# Antibody Fv variants against a Pseudomonadota translation initiation inhibitor

The target is a translation initiation inhibitor from Pseudomonadota, possibly a single domain of a larger protein. Its binding site is mostly helical, with contributions from loops and a strand.

Target sequence: MTIQRIEPGARMSGAVVHGNIVYLSGQVGREGDDVQTQARTALAEVDRLLEKAGSHKSRILQATLWLADMADFPAMNPVWEAWIDPANPPARATGEARLAAPGLKFEVIVVAALND

Starting Fv: VH: DVQLQESGPSLVKPSQTLSLTCSVTGDSTSVFVWSWIRKFPGNRLEYMGYVKFSGRARYNPSLKSRISITRDTSKNQYYLDLNSVTTEDTATYYCANLGFDYWGQGTLVTVSA VL: DIVLTQSPATLSVTPGNSVSLSCRASQSVNNVLHWYQQKSHESPRLLIKYASTRESGIPSRFSGSGSGTDFTLSINSVETEDFGMYFCQQLYSFPFTFGGGTKLEIK

In silico complex, binder last:
């Protein structure tokens, strides 16, 4: 099966398609924004990359959410719930991780099926 | 459903350590973070801190040098230790999940000589 | 720490009348604010989450509104089982502070 790379750069691609599955790179928001704004920014980027790959948030299989601090879960979670397709919720896991820069509070990692 | 129950002594002398246990029963597989909250005479509530299922904890800075929150996952129990108590630590102590939709009944701890 | 100021401290109401309870934050907490009821000798009960979402099992006479710094809990047609303490709590920024409470008493 052919591997398609979407928005390839020097060290990573924005998304990679193989077979009927698209794998997104981790999406983050802007350092310094509060966690709700960072989540909205990251999820908007997920929407954009899924569309570019011929997919949609209703086709997400797995979503991994990283918080720099689990204390941000109450603020983050309603942003997630407002964003998802309620008829097709993904397999979500949420946990704590030290993110790549100190001002980052939220990262999302998505695997989705392509549109039919 | 998840049920929470606090237990421990109701009377503690000044300078001692206040130690409480939160016992969790029912379906706890979806709850990852457990909190301690206290209510002082006069109805002031204070969030004390939490412990994650992994054992890592975060504490209210006002208590950081005196507080320890730990857990024993094999017993489904979560523990609060508050060192060097004074009469100002007299309160009703609650455990709750991070969503605050599950609370224990609370236990009154009086600190007096 | 974010300070939540609740007013009034005490509110007396005849059953059947409607009331509004205020919670004001010292800085914006967006919509990350919860409301609790606590009756004598009971633990707090979550009523409203995220400023306006009623918790499952809570009667429709309870509603919440507001965002940022000013929040309101409304009780339409107060019933006798509604008396007790009402608290707000912000979960926007750790530590998750509570308001000082409003006592609702039946006139």

Numbering is sequential along each chain and follows no antibody convention. The site centres on the target's helical stretch from Met70 to Pro78. Around it lie Gln36, also helical, the loop residues Asp34 and Asp69, and the strand residue Glu96.

All structures and binding outcomes described here are model predictions, not measurements. Each candidate is compared with the parent sequence, the best design so far, and its swaps are carried forward only if it is superior.

## 1. Light-chain positions 30 and 92

Swapping light-chain asparagine 30 to aspartate (CDR-L1) and tyrosine 92 to arginine (CDR-L3) gives a candidate that is far inferior by the score. In the parent, both residues hydrogen-bond to target Asp34, and Asn30 also reaches target Gln36. The candidate has no reliable pose. An aspartate facing Asp34 may be repelled, although neither swap is tested alone.

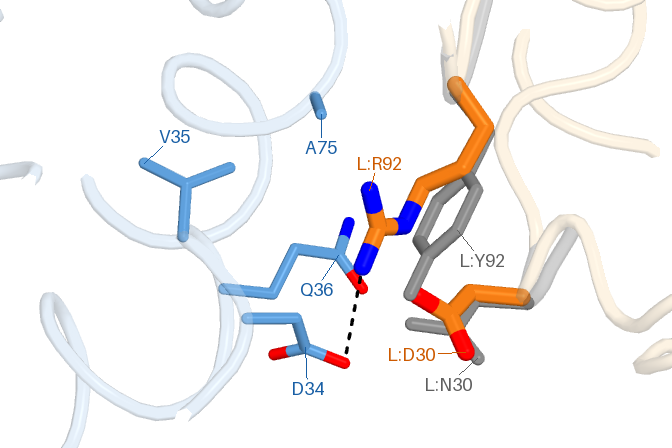
Light-chain tyrosine 92 to arginine and asparagine 30 to aspartate near target Asp34 and Gln36, with old side chains gray, new ones orange and target residues blue. In every panel, a dashed line is a polar contact in that particular model; the text goes by what most predictions agree on, which may be fewer bonds.

## 2. Heavy-chain position 58 and light-chain position 32

With heavy-chain arginine 58 to tyrosine (CDR-H2) and light-chain valine 32 to histidine (CDR-L1), the score falls far below the parent's. Arg58 forms a salt bridge with target Asp69, while Val32 rests against target Pro74 and Ala75. The model cannot place the candidate with confidence, perhaps because of the lost charge, the bulkier ring, or both.

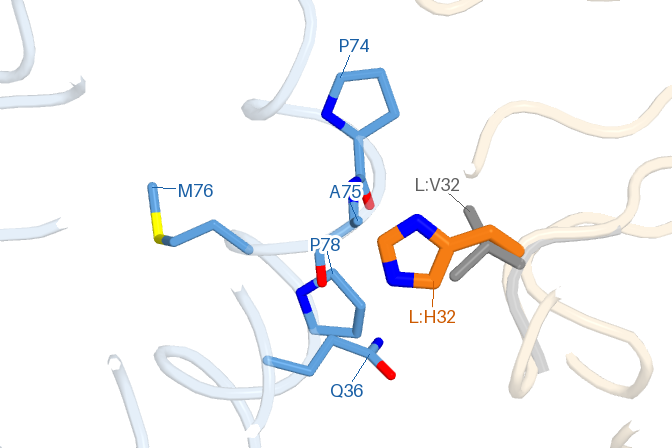
Light-chain valine 32 to histidine near target Pro74 and Ala75, with the variant laid onto the parent's pose.

## 3. Heavy-chain positions 50 and 98 and light-chain position 91

Heavy-chain tyrosine 50 to histidine (CDR-H2), heavy-chain leucine 98 to phenylalanine (CDR-H3) and light-chain leucine 91 to tyrosine (CDR-L3) together are far inferior. In the parent, Tyr50 hydrogen-bonds to target Asp69 and covers target Ala71, and both leucines contact target Pro74. No dependable pose emerges. Two aromatic rings may crowd the proline, but the three effects cannot be separated.

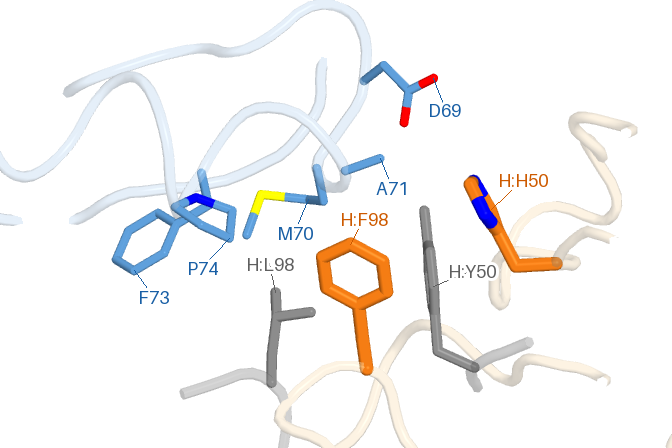
Heavy-chain leucine 98 to phenylalanine and tyrosine 50 to histidine beside target Asp69, Ala71 and Pro74.

## 4. Light-chain position 32

The single swap of light-chain valine 32 to alanine is far inferior by the score. Valine lies against target Pro74 and Ala75, and with two fewer methyl groups the binding mode becomes uncertain. This suggests that the parent depends on a close nonpolar fit against the helix.

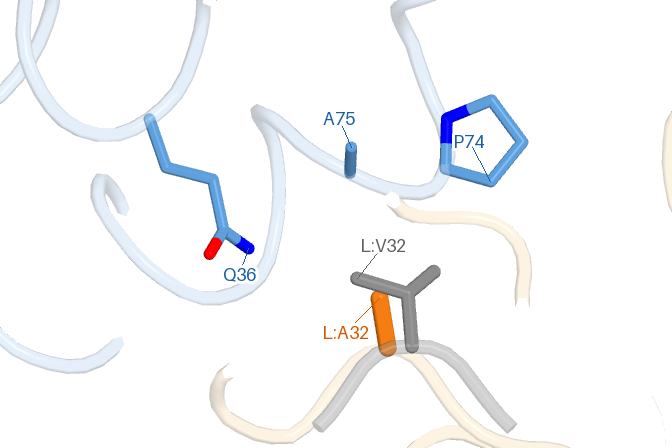
Light-chain valine 32 to alanine near target Pro74 and Ala75.

## 5. Light-chain positions 30, 32 and 92

A candidate combining light-chain asparagine 30 to aspartate, valine 32 to threonine and tyrosine 92 to serine proves far inferior. The original residues engage target Asp34, Gln36, Pro74 and Ala75, whereas their replacements yield no trustworthy pose. Threonine keeps valine's shape but adds polarity, serine lacks tyrosine's reach, and aspartate brings like charges together. Any of these could contribute.

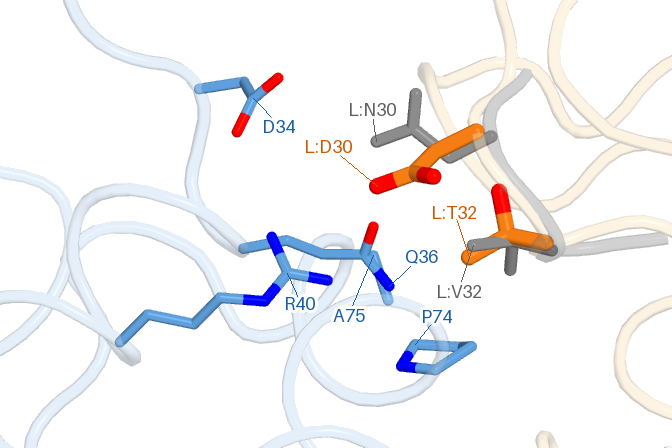
Light-chain valine 32 to threonine and asparagine 30 to aspartate near target Asp34, Gln36, Pro74 and Ala75.

## 6. Heavy-chain positions 32 and 58

Heavy-chain phenylalanine 32 to proline (CDR-H1) with arginine 58 to lysine is superior by the score and becomes the parent sequence. Lysine preserves the salt bridge to target Asp69, and neither residue at position 32 makes a steady contact here. Heavy-chain Tyr50 gains a hydrogen bond to the backbone of target Ala71, and heavy-chain Leu98 now meets target Phe73. The pair may let the heavy chain settle closer.

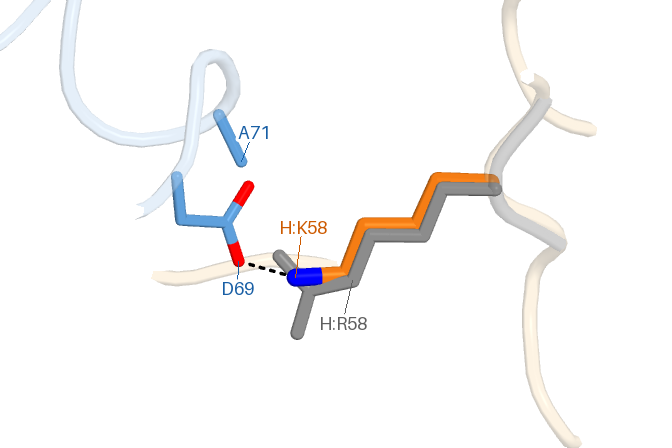
Heavy-chain arginine 58 to lysine beside target Asp69 and Ala71.

## 7. Heavy-chain position 98 and light-chain position 92

Swapping heavy-chain leucine 98 to glutamate and light-chain tyrosine 92 to tryptophan leaves the candidate far inferior. Leu98 sits against target Phe73 and Pro74, and Tyr92 hydrogen-bonds to target Asp34. The new pose is unreliable, plausibly because a charge meets a nonpolar patch or because tryptophan lacks the hydroxyl.

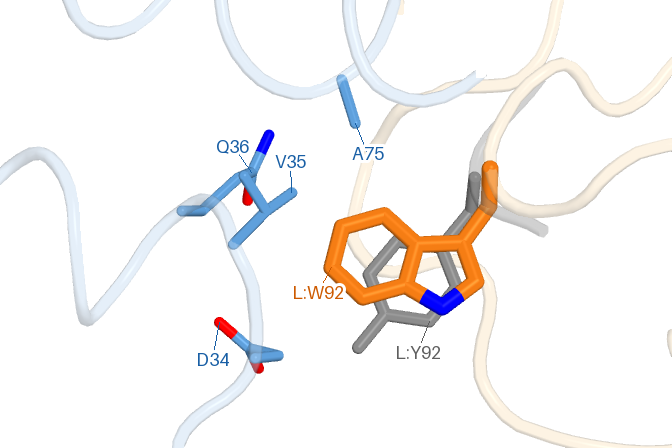
Light-chain tyrosine 92 to tryptophan near target Asp34 and Gln36.

## 8. Heavy-chain positions 50 and 98 and light-chain position 31

The candidate with heavy-chain tyrosine 50 to phenylalanine, heavy-chain leucine 98 to threonine and light-chain asparagine 31 to aspartate (CDR-L1) is inferior. Phe50 contacts target Met70 and Ala71 but, lacking a hydroxyl, loses the hydrogen bonds to Asp69 and the Ala71 backbone. The shorter Thr98 keeps target Phe73 and loses Pro74. Asp31 only grazes target Gln36, which asparagine hydrogen-bonds. The responsible loss cannot be singled out.

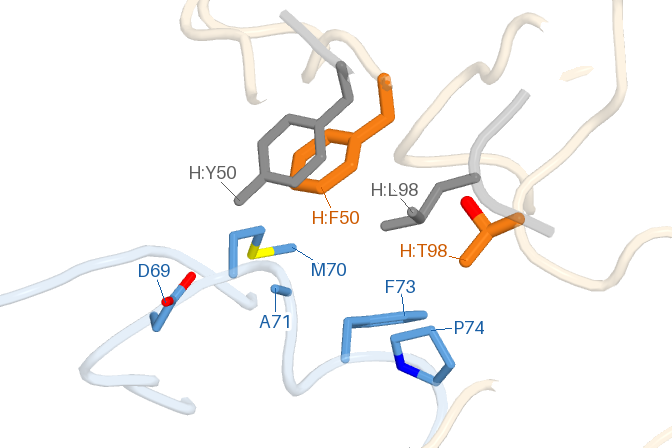
Heavy-chain tyrosine 50 to phenylalanine and leucine 98 to threonine beside target Asp69, Ala71, Phe73 and Pro74.

## 9. Light-chain positions 91 and 92

Light-chain leucine 91 to arginine with tyrosine 92 to arginine is far inferior by the score. The parent residues contact target Pro74 and Asp34, respectively, and the candidate cannot be placed reliably. Although arginine could in principle pair with Asp34, two long, charged side chains may be poor substitutes for the original packing.

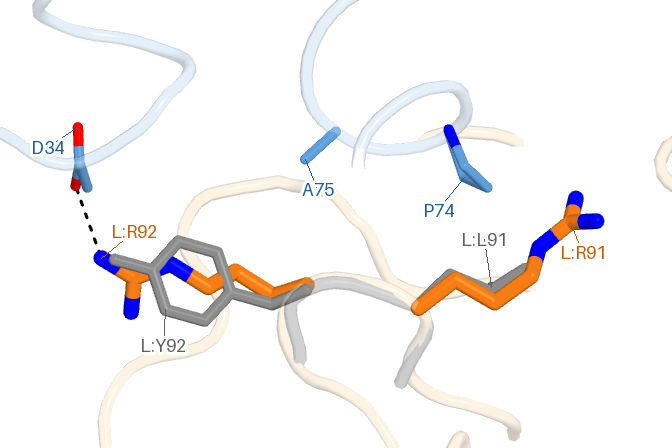
Light-chain tyrosine 92 to arginine and leucine 91 to arginine near target Asp34 and Pro74.

## 10. Heavy-chain positions 34 and 58 and light-chain position 96

Heavy-chain tryptophan 34 to leucine (CDR-H1), heavy-chain lysine 58 to valine and light-chain phenylalanine 96 to tyrosine (CDR-L3) make a far inferior candidate. In the parent, Lys58 pairs with target Asp69, Phe96 contacts target Ala71 and Pro74, and Trp34 has no steady target contact. No convincing pose results. Valine cannot form the salt bridge, though the added hydroxyl or altered packing within the Fv could also matter.

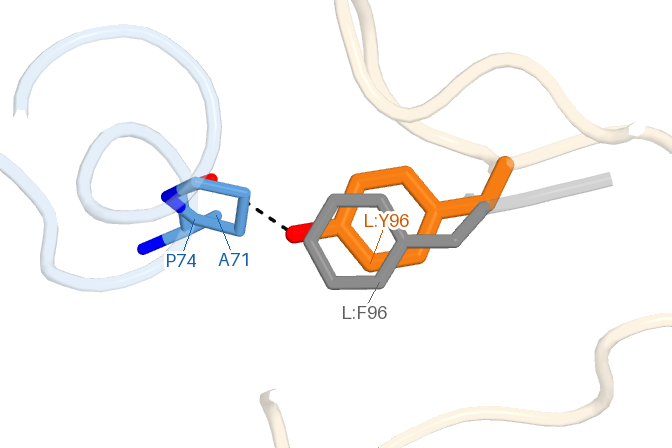
Light-chain phenylalanine 96 to tyrosine near target Ala71 and Pro74.

## 11. Heavy-chain position 98 and light-chain position 91

By the score, heavy-chain leucine 98 to isoleucine with light-chain leucine 91 to proline is inferior. Ile98 retains target Phe73 and Pro74, and Pro91 also retains Pro74. However, neighbouring light-chain Tyr92 loses its packing against target Asp34. Proline may reshape CDR-L3, or isoleucine's different branching may fit less well.

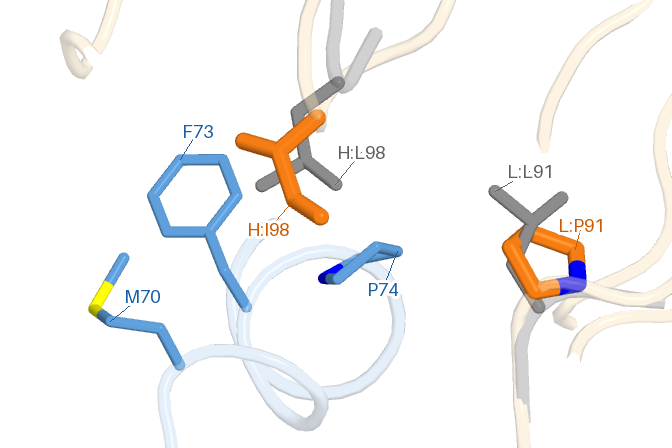
Heavy-chain leucine 98 to isoleucine and light-chain leucine 91 to proline beside target Phe73 and Pro74.

## 12. Heavy-chain position 56 and light-chain position 32

The pairing of heavy-chain arginine 56 to methionine (CDR-H2) and light-chain valine 32 to isoleucine is far inferior. Arg56 forms a salt bridge with target Glu96, and Val32 touches target Ala75. The candidate's placement is uncertain. Methionine cannot supply the charge, and isoleucine may overfill the space beside the helix.

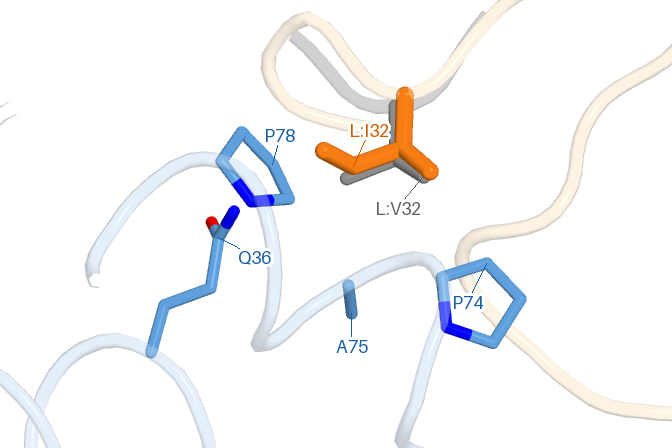
Light-chain valine 32 to isoleucine near target Pro74 and Ala75.

## 13. Heavy-chain position 50 and light-chain position 96

Heavy-chain tyrosine 50 to phenylalanine with light-chain phenylalanine 96 to leucine is inferior to the parent. Phe50 stays against target Ala71 but again forfeits both hydrogen bonds. The smaller Leu96 no longer holds target Ala71 or Pro74. Either the hydroxyl or the lost ring could account for the decline.

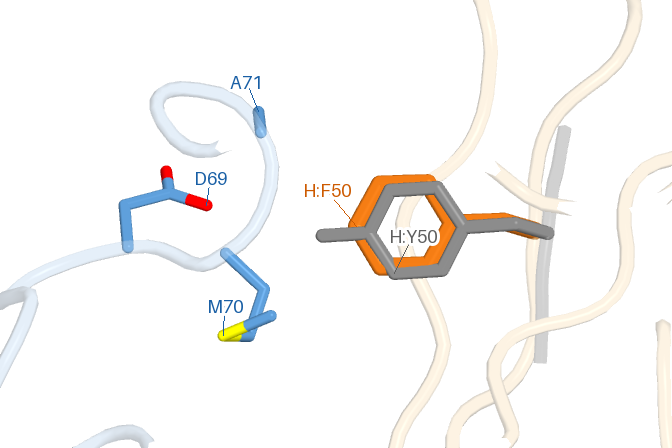
Heavy-chain tyrosine 50 to phenylalanine beside target Asp69, Met70 and Ala71.

## 14. Heavy-chain positions 52 and 58

Swapping heavy-chain lysine 52 to asparagine (CDR-H2) and lysine 58 to tryptophan yields an inferior score. Position 52 trades its target Met70 contact and Glu96 salt bridge for a hydrogen bond to Glu96, while Trp58 lets go of target Asp69. Both contacts gained in candidate 6 disappear, as does the bond from light-chain Asn30 to target Asp34. New packing of light-chain Tyr50 on target Pro74 and light-chain Tyr92 on target Gln36 apparently does not compensate.

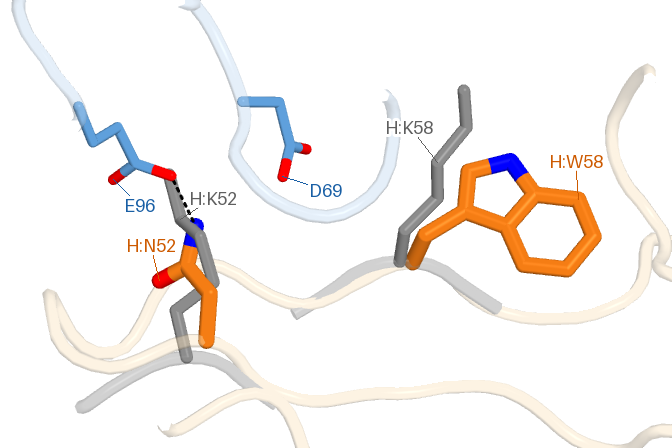
Heavy-chain lysine 52 to asparagine and lysine 58 to tryptophan near target Glu96 and Asp69, with the old binder laid onto the new pose.

## 15. Heavy-chain position 33

Heavy-chain valine 33 to leucine (CDR-H1) is superior by the score and is carried forward. Valine scarcely reaches target Met70, whereas leucine, one carbon longer, packs against it. The gain probably reflects a better nonpolar fit to the methionine.

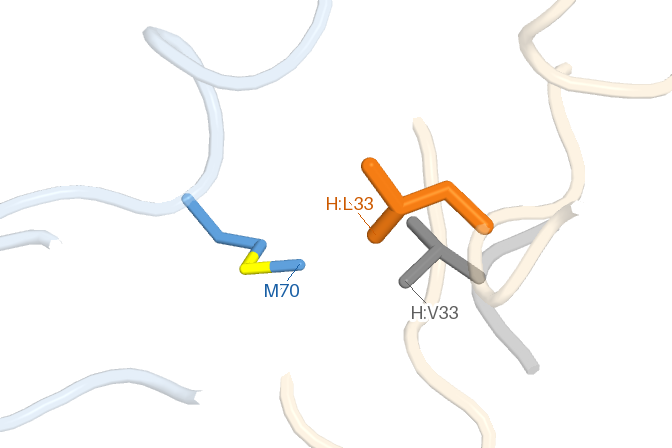
Heavy-chain valine 33 to leucine beside target Met70.

## 16. Heavy-chain position 33

Heavy-chain leucine 33 to tyrosine is inferior by the score, so leucine stays. Tyrosine keeps the contact with target Met70 and adds a hydrogen bond to its backbone. The contacts alone do not explain the decline, although the large, rigid ring may fit less comfortably.

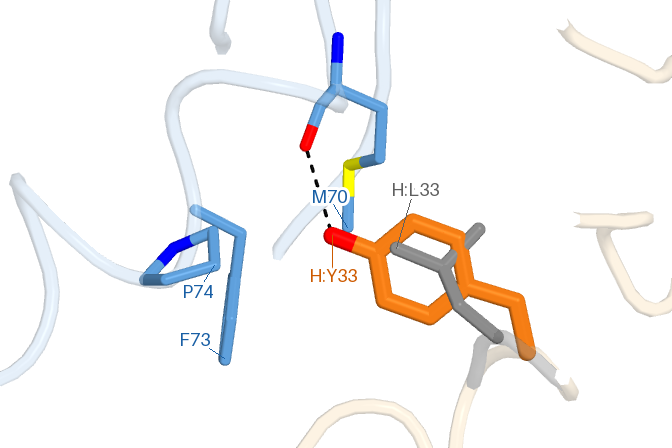
Heavy-chain leucine 33 to tyrosine near target Met70, Phe73 and Pro74.

## 17. Heavy-chain positions 30 and 99

With heavy-chain serine 30 to asparagine (CDR-H1) and glycine 99 to glutamate (CDR-H3), the candidate is superior and becomes the parent sequence. Neither position contacts the target steadily before or after, so direct contacts offer no explanation. An effect on loop conformation is possible.

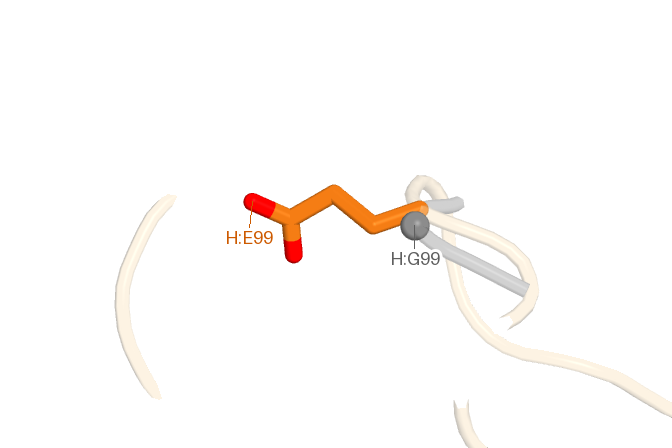
Heavy-chain glycine 99 to glutamate, with no target residue close enough to be drawn.

## 18. Heavy-chain positions 31 and 52 and light-chain position 31

Heavy-chain valine 31 to arginine (CDR-H1), heavy-chain lysine 52 to threonine and light-chain asparagine 31 to aspartate are together superior, and all are kept. Arg31 gives up valine's contacts with target Met70 and Phe73. Thr52 loses target Met70 and the Glu96 salt bridge, and Asp31 loses the hydrogen bond to target Gln36. Only light-chain Phe96 gains a contact, with target Pro74. These changes do not readily explain the improvement, but they suggest that the lost interactions are dispensable here.

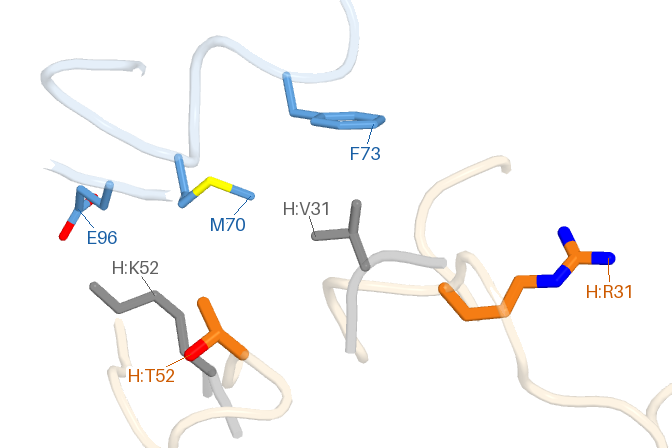
Heavy-chain lysine 52 to threonine and valine 31 to arginine near target Met70, Phe73 and Glu96.

## The resulting design

Candidate 18 is the overall best, combining the swaps of candidates 6, 15, 17 and 18. It is far superior to the starting Fv by the score, and its interface is predicted with confidence.

Final Fv: VH: DVQLQESGPSLVKPSQTLSLTCSVTGDSTNRPLWSWIRKFPGNRLEYMGYVTFSGRAKYNPSLKSRISITRDTSKNQYYLDLNSVTTEDTATYYCANLEFDYWGQGTLVTVSA VL: DIVLTQSPATLSVTPGNSVSLSCRASQSVNDVLHWYQQKSHESPRLLIKYASTRESGIPSRFSGSGSGTDFTLSINSVETEDFGMYFCQQLYSFPFTFGGGTKLEIK

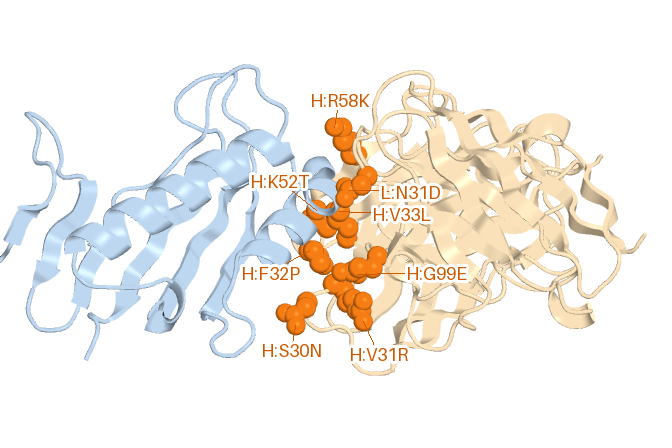
The final complex, with the target pale blue, the binder pale orange and side chains that differ from the start as orange spheres.

## What the predictions favor

The predictions favor closely fitted nonpolar side chains along the target helix. Heavy-chain Leu33 meets target Met70, heavy-chain Pro32 meets Phe73, and heavy-chain Leu98 spans Phe73 and Pro74. Light-chain Leu91, Phe94 and Phe96 cover target Ala71 and Pro74, while light-chain Val32 rests on Ala75. Single swaps support only two of these choices: leucine over valine or tyrosine at heavy-chain 33, and valine over alanine at light-chain 32.

Tyrosines at position 50 of both chains combine packing with hydrogen bonds to the target backbone, the heavy-chain one at Ala71 and the light-chain one at Pro74. Around this core, the predictions favor positive charges at heavy-chain 56 and 58, facing target Glu96 and Asp69, and neutral hydrogen-bond donors at light-chain 30 and 92, facing target Asp34. A second positive charge toward Glu96, at heavy-chain 52, appears unnecessary.

The changes to avoid, inferred mostly from combined swaps, are removing the charge at heavy-chain 56 or 58, removing the heavy-chain Tyr50 hydroxyl, replacing light-chain Val32 or Tyr92, putting an acid at light-chain 30, and placing charged or bulkier side chains against target Pro74.